Designing a minibinder against the sigma factor SigM

The site on SigM, an RNA polymerase sigma factor from Bacillota, posed a problem of mixed chemistry. Its helices displayed leucines and isoleucines among many arginines, so a partner had to shield greasy surface from water without leaving buried charges unpaired.

Target sequence: MKEKKFTEVFNKYNRLVRKMVISRSGNDMLAEEICQQVFLQYFEQMNNISEELIQPWLLLTTRNMVYDYLRKMQVRKDTHSINGIEDFMVIHEDNTERVITRLSHNMLTERILEELYDKKKEWYYVIMDICILQMSYEEAAKHLNIEVQVLRARLYRARRYIRKKYGEEYQEL

Starting binder, 68 residues: MKKKLSKKEKKKLYKEYYKRLKELAEEFDDSDDDEESEDLLDEIEDVLDEMIDYGLFDEIFGDDDDDQ

Structure prediction before any mutation:
């Protein structure tokens, strides 16, 4: 009974969980690892989770584990030298997806920066360093004391947010 | 969460968020476009944040008798 239910839930949701991890991290190997951790935790808790709560629980748990992984990578860099191996991998993948590489100074840019500073300071800092000050990814990661992989994820999310919310206004200027 | 919602109001709101979350997750899982997928995931996370702010996970997972 427990094993049959677990298998049904795993088959139904494992693709969704993996896709969330890939979408947020760009890392296929991390998706496998986090998927295993998510479903291990589900197996331990499943008797306490009603049918209607399974999907919300899985989505929240996956989000939390991706966030925890990204935070642990920042701590690992602070305590261990990584020698830039992760930087090379992230740079190759992200360099093909640059959408916003430079922002000109104008009223729209000021509105965007003010909103980011008020609501998403982490995104503000990466947009400032990369798009306004035109630092390299390595320089910005060092300046912000984060892993380049974390920087790339934040930059990707910030650029997507800007495009989604301001895309029509920004392009029409 | 900062609002005092009755237990009945929380259950009704949860059903609305659950429905929205289910629809978004299905669209996200079915999307072949990376940009669309990221937009849908942003919406999923926004819904999750709103549910947390309203205490909807606490109400559903917790046995809380004092919300009238």
């Amino acid at each position: 009974m427990k094993e049959k239910k677990f298998t049904e839930v795993f088959n139904k949701y494992n693709r969704l969980v993996r896709k969330m991890v890939i979408s947020r991290s760009g890392n296929d190997m991390l998706a496998e690892e986090i998927c295993q951790q998510v479903f291990l935790q589900y197996f331990e808790q499943m008797n306490n989770i009603s049918e209607e709560l399974i999907q919300p629980w899985l989505l929240l748990t996956t989000r939390n584990m991706v966030y925890d992984y990204l935070r642990k990578m920042q701590v690992r860099k602070d305590t261990h030298s990584i020698n830039g191996i992760e930087d090379f991998m992230v740079i190759h993948e992200d360099n093909t997806e640059r959408v916003i590489t430079r922002l000109s100074h104008n009223m729209l840019t000021e509105r965007i920066l003010e909103e980011l500073y008020d609501k998403k300071k982490e995104w503000y800092y990466v947009i400032m360093d990369i798009c306004i000050l035109q630092m390299s990814y390595e320089e910005a990661a060092k300046h912000l004391n984060i892993e380049v992989q974390v920087l790339r994820a934040r930059l990707y999310r910030a650029r997507r947010y800007i495009r989604k919310k301001y895309g029509e206004e920004y392009q029409e200027l | 969460m900062k609002k005092k919602l009755s237990k009945k109001e929380k259950k009704k709101l949860y059903k609305e968020y659950y429905k929205r979350l289910k629809e978004l997750a299905e669209e996200f899982d079915d999307s072949d476009d990376d940009e669309e997928s990221e937009d849908l995931l942003d919406e999923i996370e926004d819904v999750l944040d709103e549910m947390i702010d309203y205490g909807l996970f606490d109400e559903i997972f917790g046995d809380d008798d004092d919300d009238q």

All structures and binding effects described here were computed, and only experiments could confirm them. Each mutant was made from the best design so far, called the reference, and its substitutions were carried forward only if it was predicted to bind better.

The first mutant was p.Leu21His, and the predicted verdict was an impaired binder. Leu21, on the binder's first helix, had rested against target Pro56 and Leu59. Histidine kept those neighbours and hydrogen-bonded to target Gln55, but the binder shifted, and its Tyr14 lost a hydrogen bond to the backbone of target Glu52. A polar ring probably suited this nonpolar spot poorly.

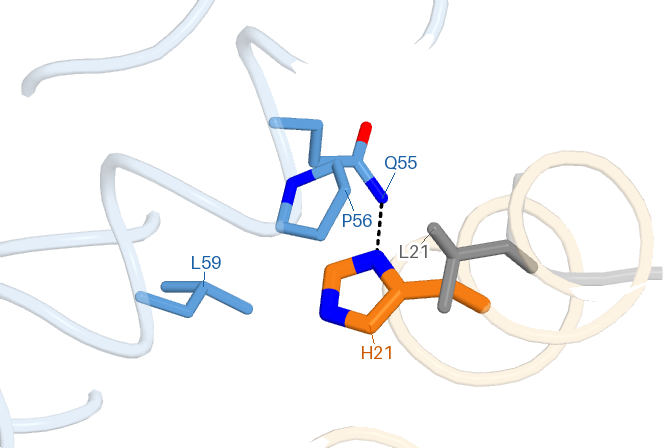
The p.Leu21His site, with the old side chain gray, the new one orange, and target Gln55, Pro56 and Leu59 blue. Dashes in these pictures mark polar contacts in a single prediction; the text follows the consensus of the predictions, so the two can differ.

Together, p.Asp30Gly and p.Leu48Tyr left the predicted hold on the target far looser. Binder Asp30 had only grazed target Lys19, whereas Leu48, on the second helix, had lain against target Leu59 and Leu60. The mutant could not be placed reliably. Glycine can destabilize a helix and tyrosine needs more room than leucine, but their effects could not be separated.

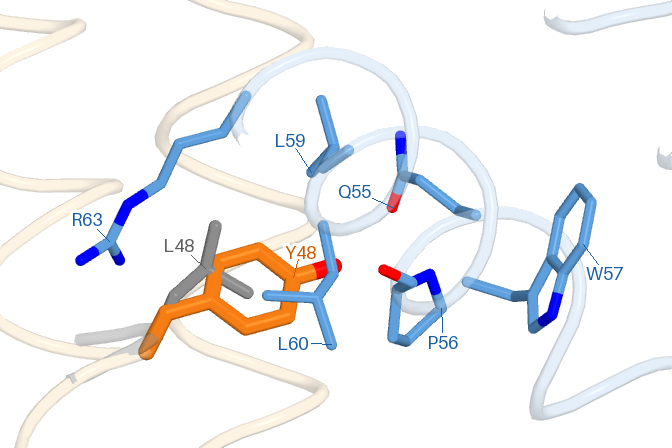
The p.Leu48Tyr substitution laid onto the earlier pose, near target Pro56, Leu59, Leu60 and Arg63.

With p.Phe28Leu, predicted affinity worsened greatly. Phe28, late in the binder's first helix, had spanned target Leu16, Lys19, Met20 and Ser23. Leucine reached only Leu16 and Lys19, and neighbouring binder Asp29 lost its salt bridge to target Arg15. This patch apparently needed the breadth of the ring as well as its greasiness.

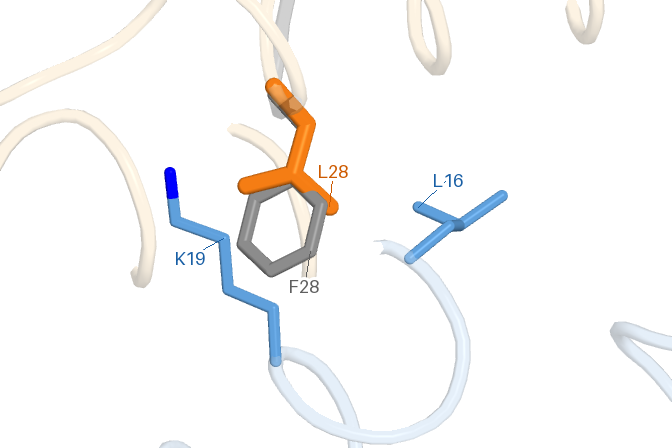
The p.Phe28Leu site beside target Leu16 and Lys19, with the old binder laid onto the new pose.

Taken on its own, p.Tyr14Phe appeared neutral for predicted binding. Removing the hydroxyl from this first-helix residue cost the hydrogen bond to the backbone of target Glu52, while the ring stayed against target Leu53. That bond seemed to contribute little, as is common where water can take its place.

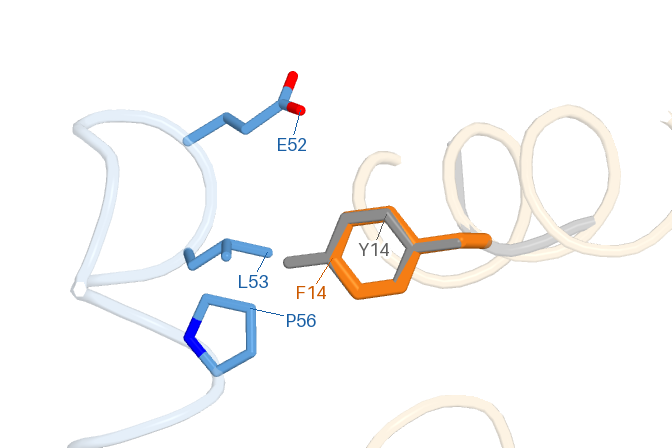
The p.Tyr14Phe site overlaid near target Glu52, Leu53 and Pro56.

The pairing of p.Ile44Met with p.Leu48Phe gave a far looser predicted binder than the reference. On the second helix, methionine made fuller contact with target Leu59 than isoleucine had, while phenylalanine kept Leu59 but lost target Leu60. The ring may have fitted badly, although the methionine could have shared the blame.

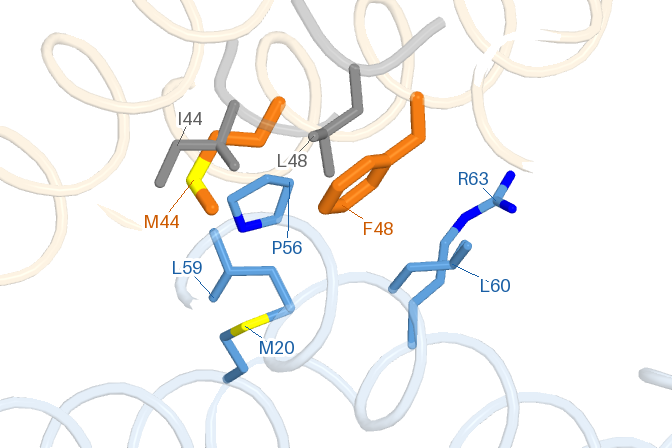
The p.Ile44Met and p.Leu48Phe sites with target Met20, Pro56, Leu59, Leu60 and Arg63.

For p.Leu48Trp, the computed verdict was a severely impaired binder. Tryptophan retained target Leu59 and Leu60 and added Met20 and Arg63, but binder Leu21 lost its own contact with Leu59. This mutant isolated position 48, where every aromatic replacement had now accompanied a large loss. Bulk there probably disturbed the surrounding fit, even when it touched more of the target.

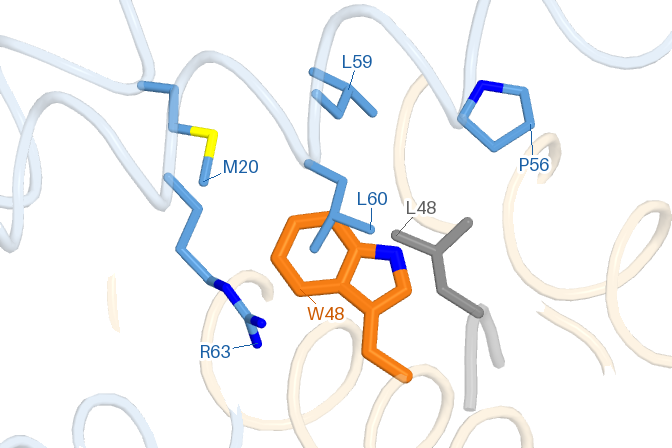
The p.Leu48Trp site among target Met20, Pro56, Leu59, Leu60 and Arg63.

The p.Leu21Phe substitution left the modelled grip looser. Like histidine, phenylalanine added target Gln55 to Pro56 and Leu59, and binder Tyr14 again lost its hydrogen bond. The bridge from binder Asp29 to target Arg15 also disappeared. Since a nonpolar ring had fared poorly too, shape seemed a better explanation than polarity alone.

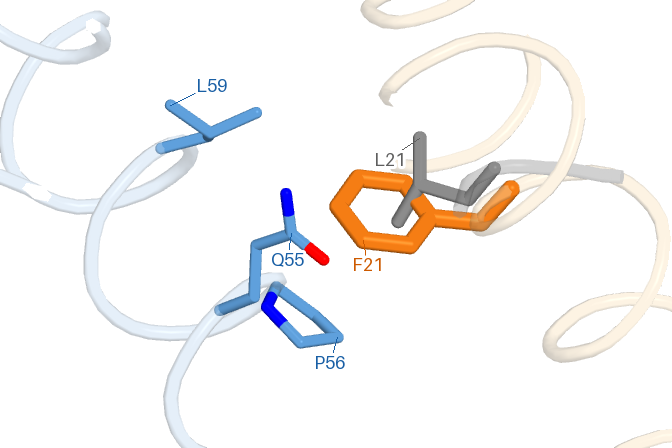
The p.Leu21Phe site against target Gln55, Pro56 and Leu59.

With p.Lys22Glu and p.Asp29Glu, predicted affinity improved. Both lay on the first helix, where position 22 merely brushed target Gln55 before and after. The longer Glu29 gave up aspartate's bonds to target Arg15, kept a backbone hydrogen bond to Lys19 and leaned against Leu16 as the binder shifted. Either that contact or the more negative charge near a basic site might have helped. Both substitutions entered the reference.

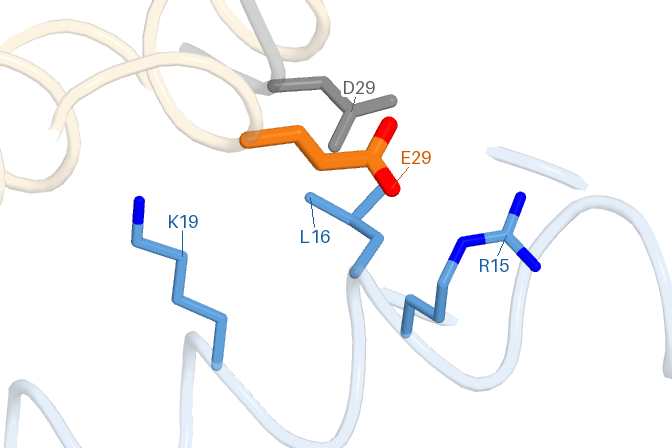
The p.Asp29Glu site with target Arg15, Leu16 and Lys19.

By itself, p.Asp42Lys appeared to disfavor binding in the model. In the new reference, this second-helix position made only glancing contact with target Arg24, and lysine did the same. Direct contacts therefore did not explain the loss, though a positive charge near arginine could have been repelled at a distance.

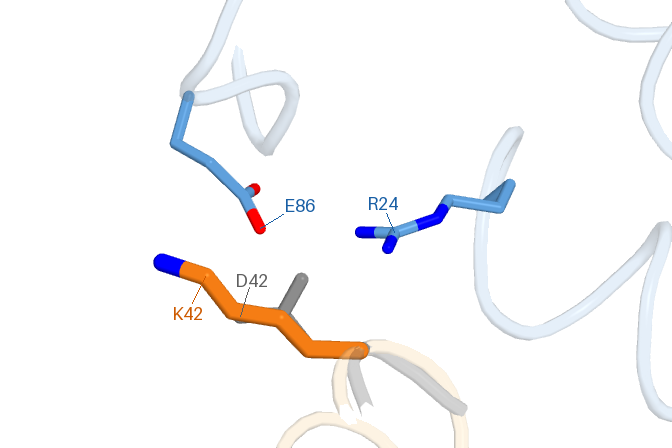
The p.Asp42Lys site overlaid near target Arg24 and Glu86.

Next came p.Leu21Met, predicted to bind about as tightly as the reference. Methionine preserved the contacts with target Pro56 and Leu59 and reached Gln55, as both rings had done. Its flexible chain presumably adapted where rigid rings could not, but it offered no clear gain, so leucine stayed.

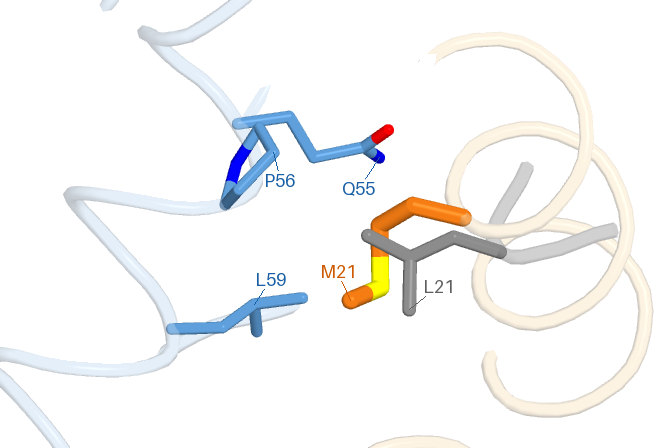
The p.Leu21Met site beside target Gln55, Pro56 and Leu59.

The predicted verdict on p.Glu45Pro was a greatly impaired binder. Glu45, midway along the binder's second helix, had formed a salt bridge with target Arg24, lain against Arg63 and hydrogen-bonded to Tyr67. No trustworthy arrangement emerged for the mutant. Proline removed both the charge and a backbone hydrogen-bond donor, so it probably damaged the helix as well as the contacts.

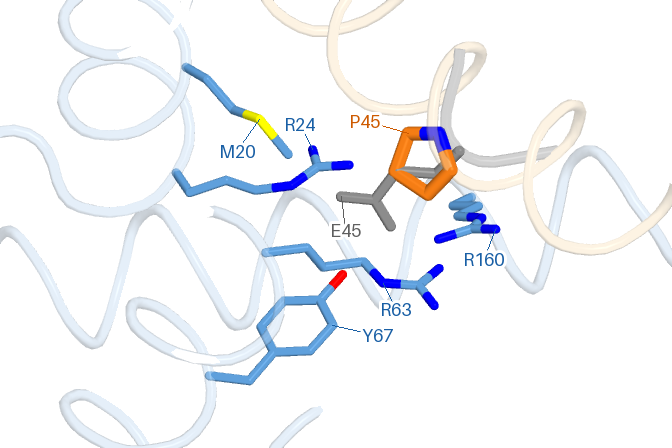
The p.Glu45Pro substitution laid onto the earlier pose, near target Arg24, Arg63 and Tyr67.

Combining p.Ala25Phe with p.Asp46Ala loosened the predicted hold. On the first helix, phenylalanine kept alanine's contact with target Leu16 and reached Gln55, but binder Leu21 and Glu29 lost target Leu59 and Leu16, respectively. Position 46, on the second helix, had no consistent partner in either form. Crowding by the ring was plausible, although the lost negative charge could also have mattered.

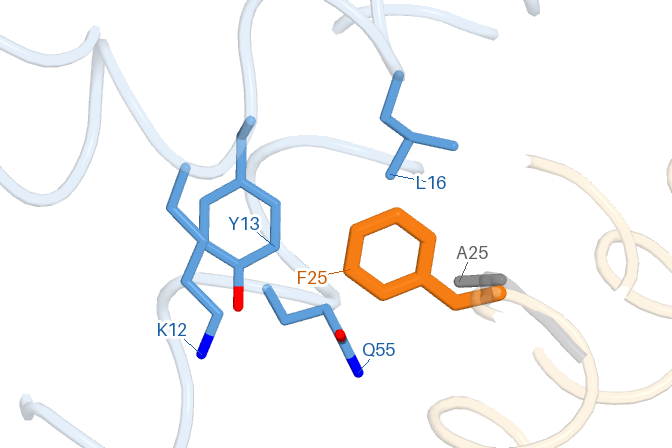
The p.Ala25Phe site with target Lys12, Tyr13, Leu16 and Gln55.

Taken alone, p.Asp53Asn appeared to favor predicted binding, and it joined the reference. The aspartate, on the second helix, had made no lasting contact. In a shifted pose, asparagine met target Ile146 and Val150 and hydrogen-bonded to the backbone of Glu147. A neutral amide is cheaper to bury than a carboxylate and can donate hydrogen bonds, which may have allowed this approach.

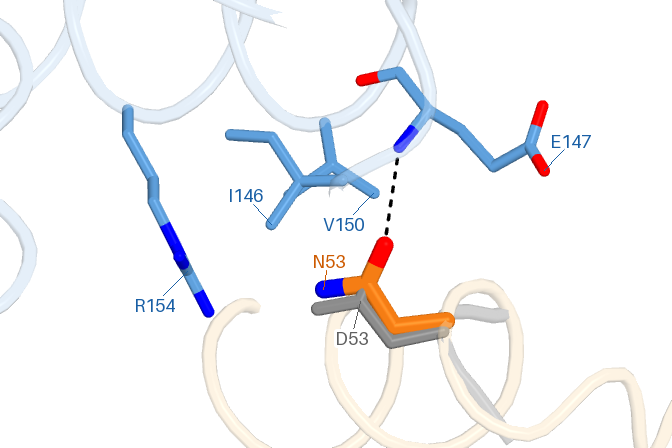
The p.Asp53Asn site overlaid near target Ile146, Glu147, Val150 and Arg154.

The p.Asp63Gly mutant was computed to bind about as tightly as the reference and was not kept. Neither residue engaged the target steadily from this loop near the binder's end, so there was probably little to gain or lose.

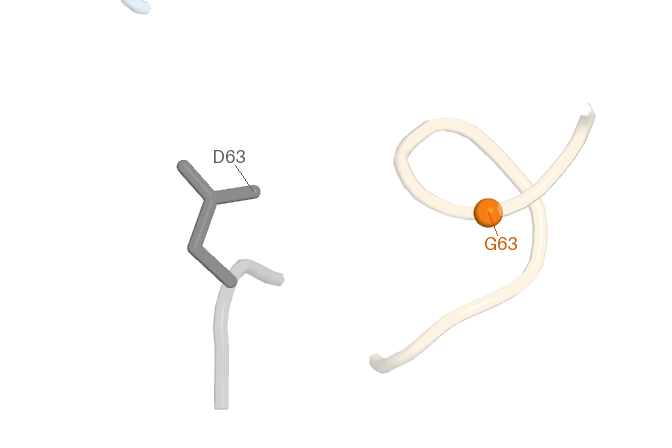
The p.Asp63Gly site in overlay, with no target residue close enough to draw.

For p.Ile52Ala, the prediction was a much poorer binder. From the second helix, Ile52 had contacted target Leu60, Glu147, Gln149 and Val150, and alanine maintained none of them. The branched side chain seemed to link parts of the target distant in sequence, filling a space that a methyl group could not.

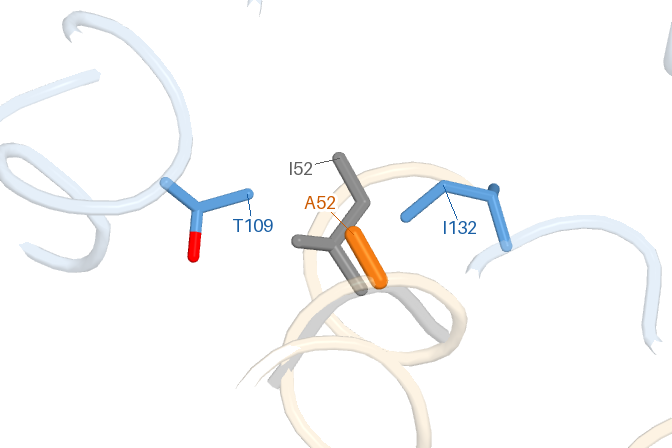
The p.Ile52Ala site with target Thr109 and Ile132, the old binder laid onto the new pose.

The p.Phe57Leu substitution left the predicted hold tighter and was carried forward. Phenylalanine, late in the second helix, had touched target Pro56, whereas leucine settled against a different patch, formed by Leu108, Thr109 and Tyr170. Binder Tyr14 gained contacts with target Ile132 and Leu133, although binder Glu45 lost a salt bridge to target Arg63. The smaller side chain may have let these surfaces fit more closely, so the benefit was not necessarily local.

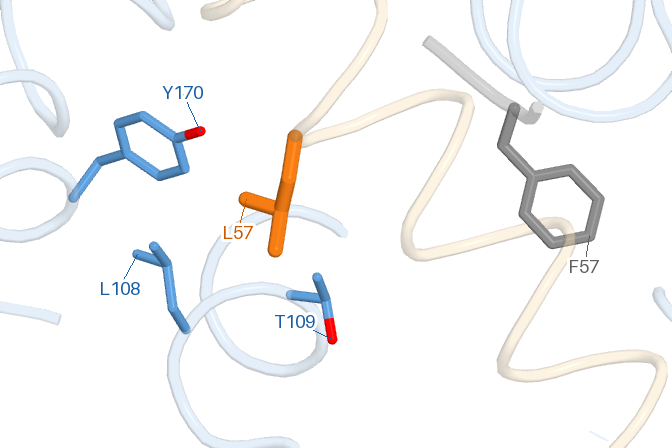
The p.Phe57Leu site overlaid near target Leu108, Thr109 and Tyr170.

With p.Glu38Asp and p.Asp42Glu, predicted affinity was maintained, and the reference stood. On the second helix, position 38 traded its salt bridge with target Arg98 for one with Arg24. Position 42, which had bridged target Arg24, Arg98 and Arg102, kept only Arg98. The arginine cluster seemed to tolerate an exchange of partners while both binder residues remained acidic.

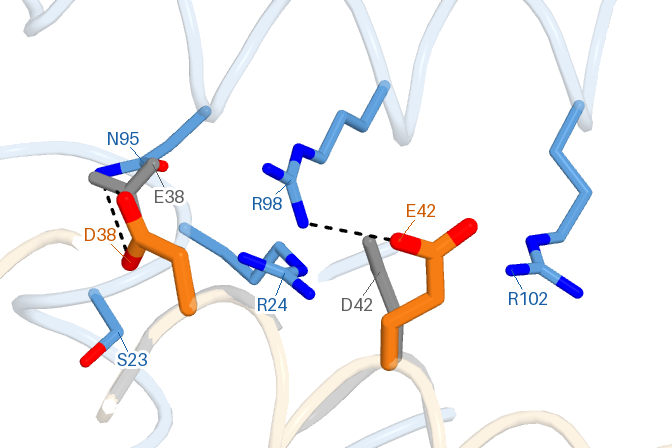
The p.Glu38Asp and p.Asp42Glu sites with target Arg24, Arg98 and Arg102.

The best design thus carried p.Lys22Glu, p.Asp29Glu, p.Asp53Asn and p.Phe57Leu. It was predicted to bind far better than the start, with a confidently modelled interface.

Final sequence: MKKKLSKKEKKKLYKEYYKRLEELAEEFEDSDDDEESEDLLDEIEDVLDEMINYGLLDEIFGDDDDDQ

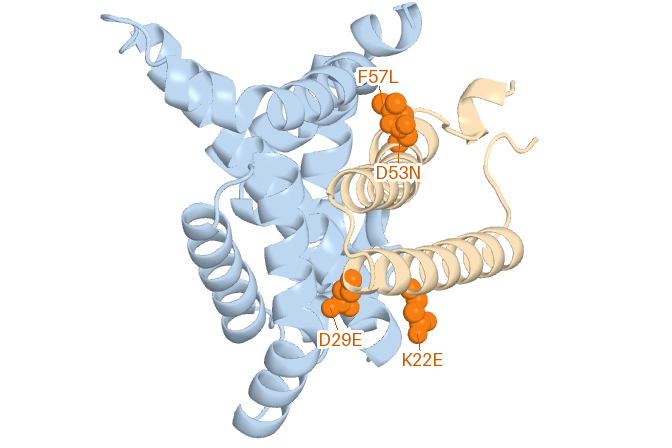
The final complex, with the target pale blue, the binder pale orange and the substituted side chains as orange spheres.

Overall, the predictions favored nonpolar side chains of well-matched size. On the binder's first helix, that meant the broad Phe28 over target Leu16 and Met20, and leucine or methionine at position 21 against target Pro56 and Leu59. On the second, it meant Leu48 and Ile52 around target Leu60, and Leu57 against target Leu108 and Tyr170. Beside these, the models favored acids at binder positions 38, 42 and 45, facing target Arg24, Arg98 and Arg102. Binder Glu22 and Glu29 were supported only as a pair, and asparagine was preferred at 53, although its new contacts did not persist in the final interface.

The predictions argued against rings at binder positions 21 and 48, and less certainly at 25, against smaller side chains at 28 and 52, and against a positive charge at 42 or a proline at 45.